# A nanobody against a HIT family protein

The surface that the nanobody covered on this HIT family protein combined a hydrophobic patch, formed by helix, strand and loop residues, with a neighbouring loop bearing an acidic side chain and exposed backbone groups.

Target sequence: MASIFTKIVQGEIPCHKIAENDNYFAFLDINPLTEGHTLVIPKKEVDYMFDLDDELLAGLHVFAKKVARALQKAVPCVRVGSCVMGLEVPHAHLHLIPFQMMSDMSFTNPKLNLTQDQLAEIAAKVRNHLDQ

Starting nanobody: QVQLVESGGGLVQAGGSLRLSCTASGRTISDFAVAWFRQAPGKERDRVSAITTSRGRTWYHDSVKGRFTISRDNAKNTVYLQMNSLKPEDTAVYYCAARFAYSGGFDGRYLYWGQGTQVTVSS

Backbone model:
């Protein structure tokens, strides 16, 4: 059965897309820790990040760098943090989390309750900075 | 959209068992984190149990832990709540609710709700 992230890539489930190429896809998390919290995924469905072949894994991070640079410009933050978790969805995904304080990076924090319009506005701001 | 329909409620004596069913239509139930809530007359709606999306991690409120079991059958597009050792204090309308979850546990706003099914536990 296809993961929910594969369904997002295929357009079956709507999302707030940031960036896409032949192999990778980036979109906003709908339960974000911070404004601009983004998921970057390979289109190939592999459960665990570290089961990706080396080329796909390396390319994912290069793609994520472009997204992170746009995030830095688009939302207030000191840094864009990154991590791999993978406890919920069995589809490799890299978290990119704009943060100002170390405590912002805790997955035990309450998630932001942003509207679809707010998420769309944030996604549009991030996309505007991808033109590097 | 997803529509959720609960069934399996009824009248049961204390110490008895019931199994509630929550059947989804319109979308695949495993795309969602699903929770059972209950509301007794004059009380707030409380989350009783939850199951996450693809991996099926579960959560239980302390008042039901060890007595209730949440499970999912993807082939039937259904989430179950097996309720054992029922007590009169378990009497409530039970609601099934769903939300999309990419990461982060059981918290979040549940957007899709069933109509509820009455559970009455007589002493």
């Amino acid at each position: 059965m296809a993961s929910i992230f594969t369904k997002i890539v295929q357009g079956e489930i709507p999302c707030h897309k940031i960036a896409e190429n032949d192999n990778y896809f980036a979109f906003l998390d709908i339960n974000p820790l911070t404004e601009g919290h983004t998921l970057v995924i390979p289109k190939k469905e592999v459960d665990y990040m570290f089961d990706l072949d080396d080329e796909l894994l390396a390319g994912l991070h290069v793609f994520a760098k472009k997204v992170a640079r746009a995030l830095q410009k688009a939302v207030p933050c000191v840094r864009v943090g990154s991590c791999v978790m993978g406890l919920e969805v069995p589809h490799a995904h890299l978290h990119l989390i704009p943060f100002q304080m170390m405590s912002d990076m805790s997955f035990t924090n309450p998630k932001l309750n942003l509207t679809q319009d707010q998420l769309a506005e944030i996604a549009a701001k991030v996309r505007n900075h991808l033109d590097q | 959209q997803v529509q959720l329909v609960e069934s399996g409620g009824g009248l049961v004596q204390a110490g008895g068992s019931l199994r509630l069913s929550c059947t989804a239509s319109g979308r695949t139930i495993s795309d969602f984190a699903v929770a059972w809530f209950r509301q007794a007359p004059g009380k707030e709606r409380d989350r009783v149990s939850a199951i996450t999306t693809s991996r099926g991690r579960t959560w239980y409120h302390d008042s039901v832990k060890g007595r209730f079991t949440i499970s999912r059958d993807n082939a039937k597009n259904t989430v179950y709540l097996q309720m054992n050792s029922l007590k009169p204090e378990d009497t409530a309308v039970y609601y099934c609710a769903a939300r999309f979850a990419y990461s982060g546990g059981f918290d979040g706003r549940y957007l899709y709700w069933g109509q509820g099914t009455q559970v009455t536990v007589s002493s």

Nothing here was measured: every structure and outcome came from a model's predictions. Numbering runs sequentially along each chain and follows no antibody scheme.

At the start, the binder's CDR3 placed Tyr102 on the hydrophobic patch, with Phe100 against target Ile13. CDR2 faced the target loop from Gly86 to Pro90, where binder Arg57 paired with Glu88. In CDR1, Asp31 formed a salt bridge with target Lys7. Each variant was made from, and compared with, the best design so far, called the incumbent.

## 1. Arg55Gly

Swapping CDR2's Arg55 for glycine was expected to reduce affinity sharply. The arginine had formed a salt bridge with target Asp47, hydrogen-bonded to the backbone of Gly86 and Leu87, and lain against Leu87, Glu88 and Pro90. Glycine has no side chain for any of this, and the model could not place the variant reliably.

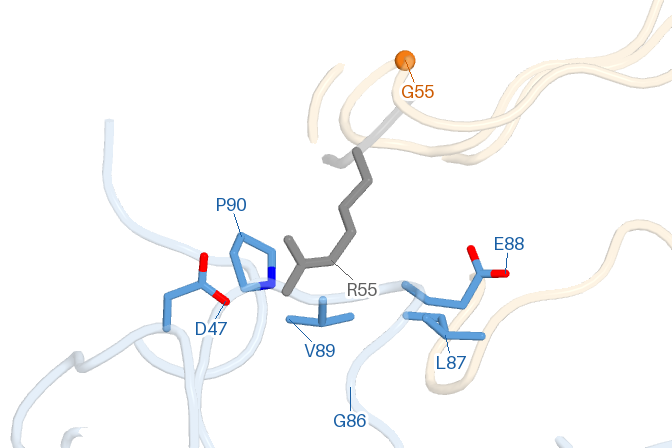
Arg55Gly laid onto the earlier design's pose near target Asp47 and Gly86 to Pro90, with the old side chain gray, the new residue orange and the target's residues blue. Each close-up shows one of several predicted models, with close polar atoms joined by dashes; the text follows the consensus of the predictions, so the two can differ.

## 2. Ala101Leu

With Ala101Leu in CDR3, the variant came out ahead in the prediction. Alanine had only grazed target Ile4, Asn31 and Val89, whereas leucine reached Glu88. Binder Phe100 also gained contact with target Ile4, although Ser54 left target Pro90. The larger hydrophobic side chain probably filled the space better, and this variant became the incumbent.

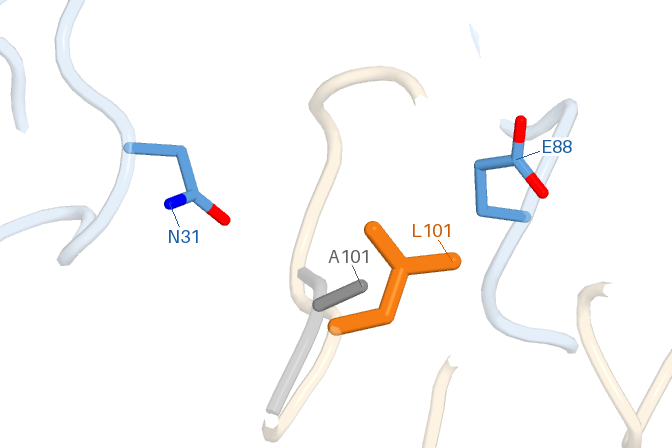
Ala101Leu beside target Asn31 and Glu88.

## 3. Thr52Asn, Arg55Tyr and Ser103Asp

Thr52Asn and Arg55Tyr in CDR2, with Ser103Asp in CDR3, gave what was expected to be a much weaker binder. Asn52 hydrogen-bonded to the backbone of target Glu88, and Asp103 traded serine's bond to target Asp29 for bonds to His93 and His95. Tyr55 lay along the target loop and hydrogen-bonded to Asp47, but the salt bridge and arginine's backbone bonds were gone. That loss was a plausible cause, though the swaps were not separated.

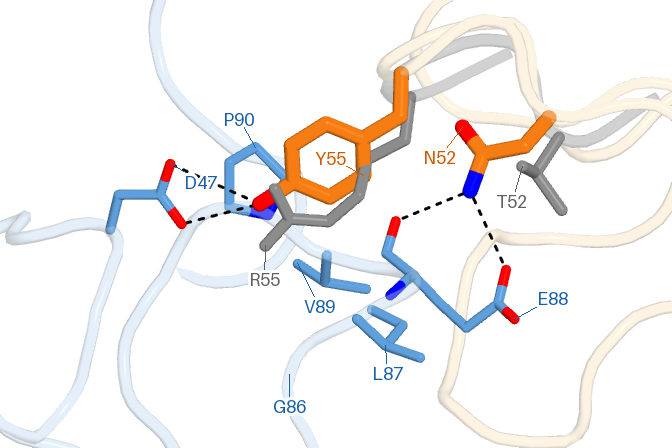
Arg55Tyr and Thr52Asn near target Asp47 and Gly86 to Pro90.

## 4. Arg55Leu

Arg55Leu left the nanobody far less likely to bind, by the model. Of arginine's contacts, leucine kept only the packing against target Glu88, and binder Thr52 stopped packing there. Hydrophobic bulk apparently could not replace a positive charge and hydrogen-bond donors.

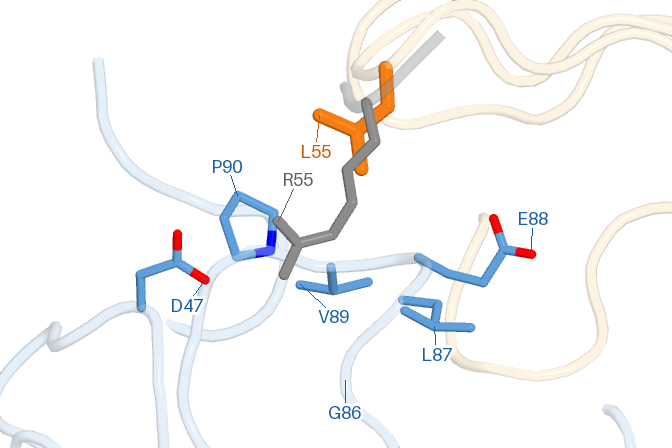
Arg55Leu near target Asp47, Leu87, Glu88 and Pro90.

## 5. Arg55Gly

Arg55Gly, now in the design carrying Leu101, again fell far behind in the prediction. With nothing at this position to reach target Asp47 or the loop backbone, no dependable binding arrangement emerged. The improvement in CDR3 evidently did not compensate.

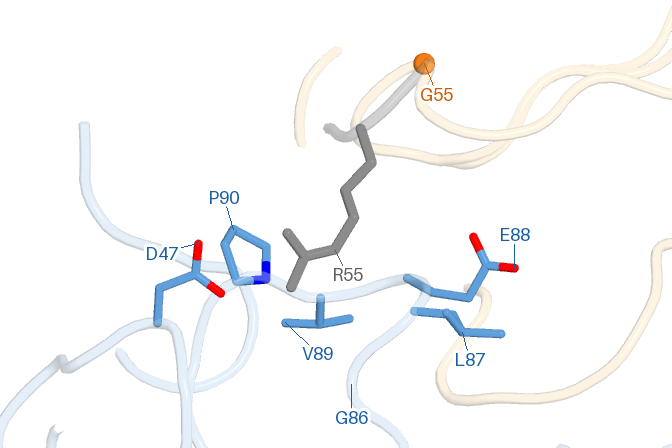
Arg55Gly laid onto the earlier design's pose near target Asp47 and Gly86 to Pro90.

## 6. Tyr102Gly

The CDR3 swap Tyr102Gly was expected to reduce affinity. Tyrosine had covered target Ile4, Phe5, Ile8, Phe27, Asp29, Ile30 and Leu39, while glycine made only a backbone hydrogen bond to Glu88. Other contacts shifted: binder Phe100 reached target Ile30 and Arg99 paired with Glu88, but Thr52 and Arg55 loosened their hold on the target loop. The new contacts seemingly did not repay the loss of a ring on the hydrophobic patch.

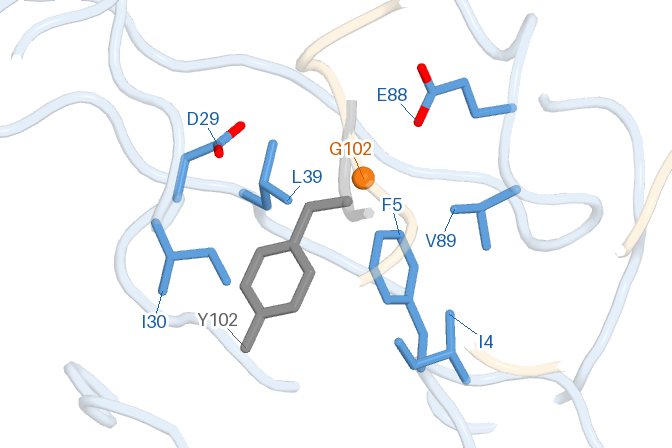
Tyr102Gly with target Ile4, Phe5, Ile30, Leu39 and Glu88.

## 7. Ser54Asn, Phe100Leu and Tyr102Asn

Combining Ser54Asn in CDR2 with Phe100Leu and Tyr102Asn in CDR3 was expected to weaken binding greatly. Ser54 had bonded to the backbone of target Glu88, Phe100 had rested on Ile4 and Ile13, and Tyr102 had occupied the patch. The variant's placement was too uncertain to read new contacts. Removing both aromatic rings probably hurt, but no single swap could be blamed.

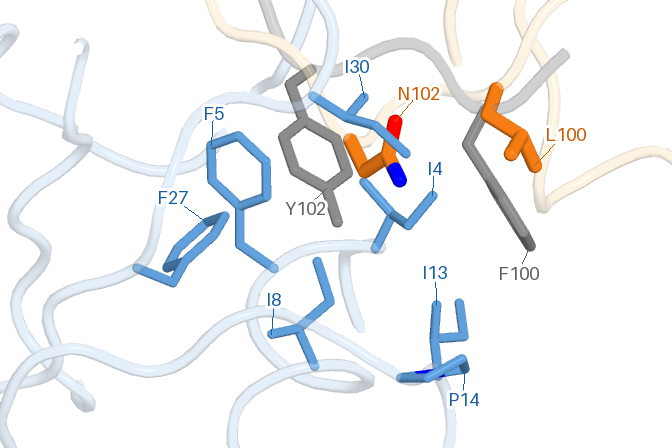
Tyr102Asn and Phe100Leu near target Ile4, Phe5, Ile8, Ile13 and Phe27.

## 8. Ser30Ile, Arg55Tyr and Tyr102Val

The model judged a variant with Ser30Ile, Arg55Tyr and Tyr102Val much less likely to bind. Ser30, in CDR1, had merely brushed target Met1 and Lys7. The other swaps removed the partner of target Asp47 and shrank the side chain on the patch. Disturbing both regions may explain why no convincing complex formed, and the effect of Ile30 in the binder remained unknown.

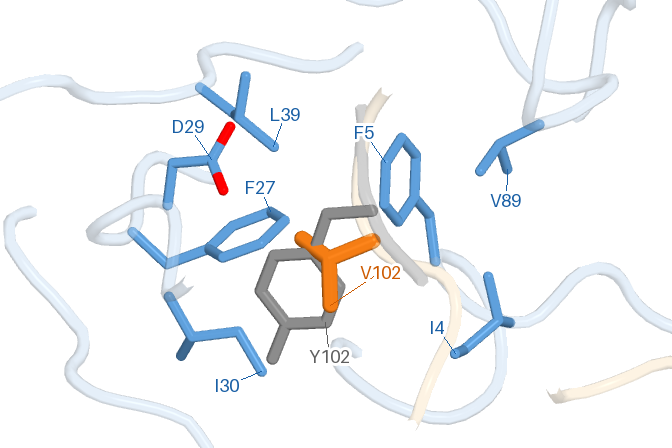
Tyr102Val near target Ile4, Phe5, Phe27, Ile30 and Leu39.

## 9. Leu101His

Leu101His in CDR3 came out behind in the prediction. Histidine lay against target Glu88 just as leucine had, so the contacts did not explain the difference. Its flatter, more polar side chain may have suited the space less well.

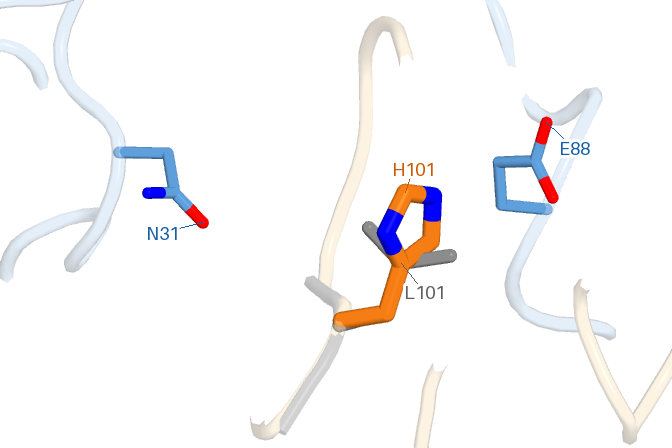
Leu101His beside target Asn31 and Glu88.

## 10. Thr52Asn

On its own, Thr52Asn was expected to enhance affinity. Threonine had hydrogen-bonded to and packed against target Glu88, whereas asparagine's amide bonded to both its side chain and its backbone, a likely source of the gain. Binder Asp31 picked up contact with target Ile13, while Leu101 drew back from Glu88. The swap was carried forward, and its success suggested that the other changes had sunk variant 3.

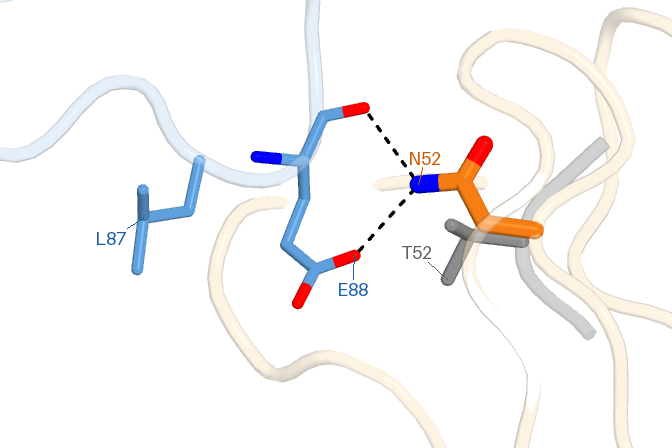
Thr52Asn beside target Leu87 and Glu88.

## 11. Arg99Gly, Tyr102Phe and Ser103Pro

Three CDR3 swaps, Arg99Gly, Tyr102Phe and Ser103Pro, produced what was expected to be a stronger binder. Gly99 gave up arginine's hydrogen bond to target Asn31. Phe102 kept the ring's contacts and regained Ile4, while Pro103 exchanged serine's bond to Asp29 for packing against target Phe5, Leu39, His93 and His95.

Elsewhere, binder Arg109 formed hydrogen bonds to target Asn31 and Asn113. Arg57 took over from Arg55 in packing against target Leu87, and Arg27 lost its bond to the backbone of target Glu12. Broader hydrophobic contact and a reshaped CDR3 may both have helped, so the credit belonged to the set. All three swaps entered the incumbent.

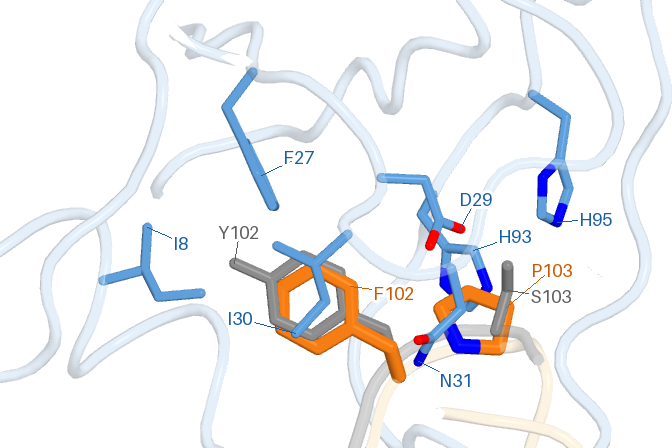
Tyr102Phe and Ser103Pro among target Ile8, Phe27, Asp29, Ile30, His93 and His95.

## 12. Asn52His, Leu101Trp and Arg109Gln

Predicted affinity dropped steeply with Asn52His in CDR2 plus Leu101Trp and Arg109Gln in CDR3. Asn52 had bonded to target Glu88, Arg109 had bonded to Asn31, Asn113 and the Leu114 backbone, and Leu101 had been only lightly engaged. The model found no trustworthy placement, so lost hydrogen bonds and crowding by tryptophan both remained possible causes.

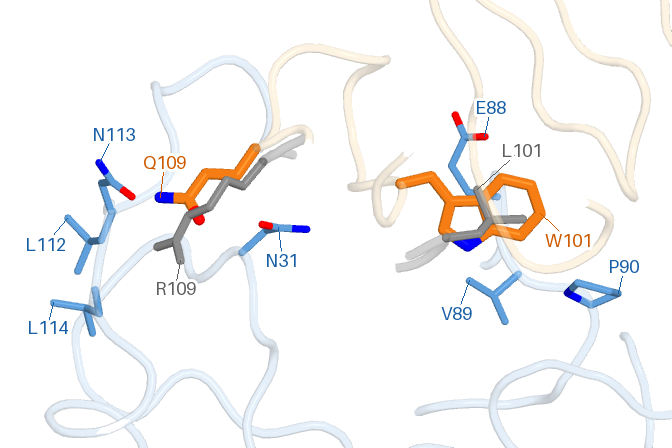
Arg109Gln and Leu101Trp laid onto the earlier design's pose near target Asn31, Glu88, Asn113 and Leu114.

## 13. Pro103Ile

Pro103Ile in CDR3 made binding far less likely, by the model. Proline had nestled against target Phe5, Leu39, His93 and His95, but the isoleucine variant could not be positioned with confidence. Since both residues are nonpolar, and small serine had been tolerated earlier, the branched bulk or the loss of proline's backbone constraint was probably responsible.

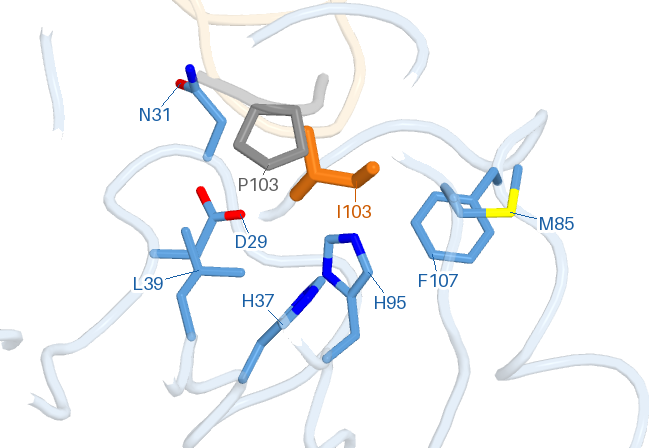
Pro103Ile near target Asp29, His37, Leu39 and His95.

## 14. Arg55Gly, Phe102Tyr and Arg109Pro

Together, Arg55Gly, Phe102Tyr and Arg109Pro came out far behind in the prediction. No reliable complex was modelled. Glycine removed the salt bridge to target Asp47, tyrosine added a hydroxyl at the patch, and proline, lacking a backbone NH, threatened the bonding around target Asn31 and Asn113. Given its earlier results, Arg55Gly alone could have accounted for the decline.

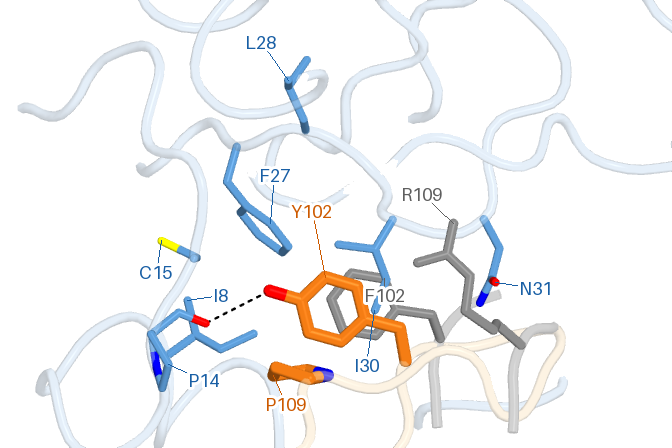
Phe102Tyr and Arg109Pro with target Ile8, Phe27, Ile30 and Asn31.

## 15. Gly104Arg

Gly104Arg in CDR3 was expected to give a far weaker binder. Glycine had scarcely met target Lys111, while arginine pressed against both Lys111 and Phe107 of the target. Binder Arg55 meanwhile lost its packing on target Glu88. Despite the added contact, a positive charge beside lysine, or the loss of glycine's backbone freedom, may have been costly.

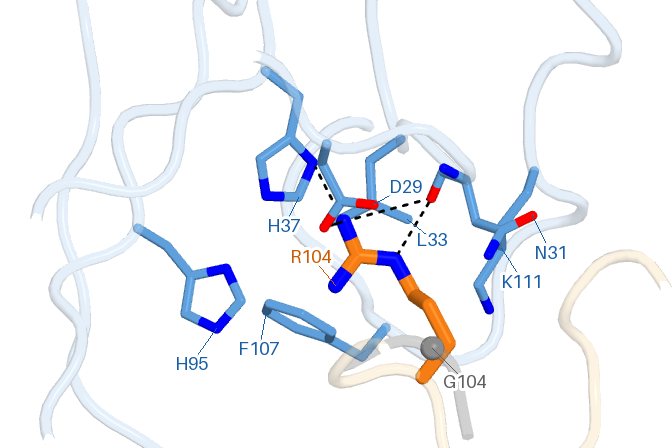
Gly104Arg near target His37, His95, Phe107 and Lys111.

## 16. Arg55Asn

The CDR2 swap Arg55Asn was expected to reduce affinity by a large margin. Arginine had paired with target Asp47 and bonded to the backbone of Gly86, Leu87 and Val89, whereas asparagine kept only the bond to Leu87. Polarity without arginine's reach and charge appeared insufficient.

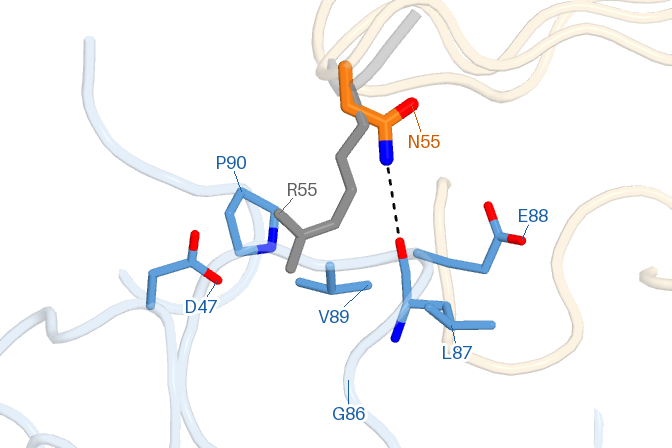
Arg55Asn near target Asp47 and Gly86 to Pro90.

## 17. Ser54Tyr

With Ser54Tyr in CDR2, the design was less likely to bind, according to the model. Serine had just skimmed target Pro90, while tyrosine lay against Pro90 and Met1, and binder Pro103 gained contact with target Val89. However, neighbouring Arg55 lost its packing on Glu88 and its bond to the Val89 backbone. The ring may have won peripheral contact at the arginine's expense.

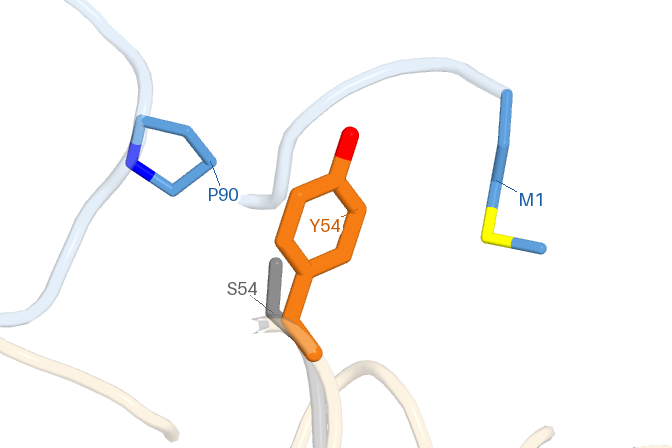
Ser54Tyr beside target Met1 and Pro90.

## 18. Phe102Tyr

Phe102Tyr alone came out about level in the prediction, and the incumbent stayed. Tyrosine covered nearly the same patch, missing target Phe5, while binder Pro103 gained Val89. The ring seemed to matter and the hydroxyl little, so this position was unlikely to explain either the gain in variant 11 or the loss in variant 14.

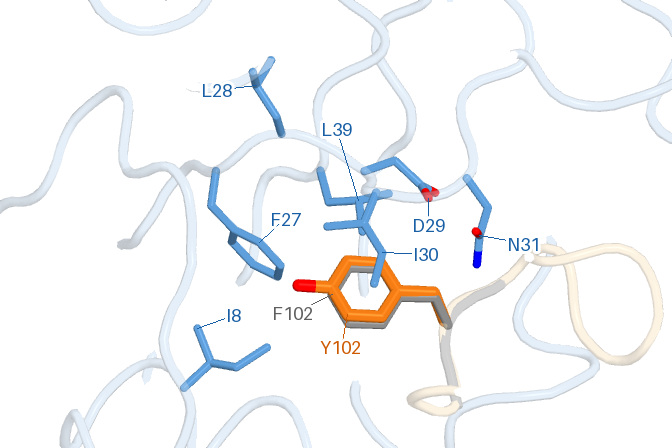
Phe102Tyr among target Ile8, Phe27, Asp29, Ile30 and Leu39.

## The best design and what the target favored

Variant 11 was the best overall, carrying Thr52Asn, Arg99Gly, Ala101Leu, Tyr102Phe and Ser103Pro. Its interface was modelled with confidence, and it was expected to be a much stronger binder than the starting nanobody.

Final nanobody: QVQLVESGGGLVQAGGSLRLSCTASGRTISDFAVAWFRQAPGKERDRVSAINTSRGRTWYHDSVKGRFTISRDNAKNTVYLQMNSLKPEDTAVYYCAAGFLFPGGFDGRYLYWGQGTQVTVSS

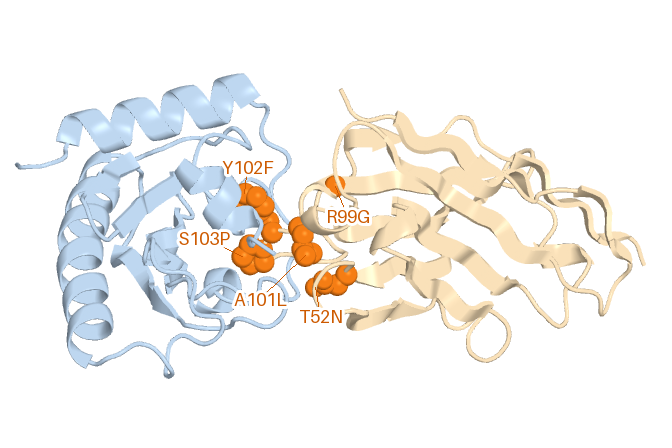
The whole final complex, with the target pale blue, the binder pale orange and the side chains that differ from the start shown as orange spheres.

In CDR2, the predictions favored a long, positively charged hydrogen-bond donor at position 55, bridging target Asp47 and the loop backbone. Glycine, leucine and asparagine each fell far short of arginine. Asparagine was preferred to threonine at 52, where it held target Glu88.

In CDR3, they favored an aromatic ring at 102, either phenylalanine or tyrosine, on the patch around target Ile8, Phe27, Ile30 and Leu39. Compact proline suited 103, near target His93 and His95, and leucine outperformed alanine and histidine at 101. Binder Asp31, Arg57, Phe100 and Arg109 completed the interface, though none was tested alone.

The changes to avoid, by the model, were replacing Arg55, stripping the ring from 102, and introducing isoleucine at 103, arginine at 104 or tyrosine at 54. Extra contact from a larger side chain was a poor trade where it came with a loosening of Arg55's hold on the target loop.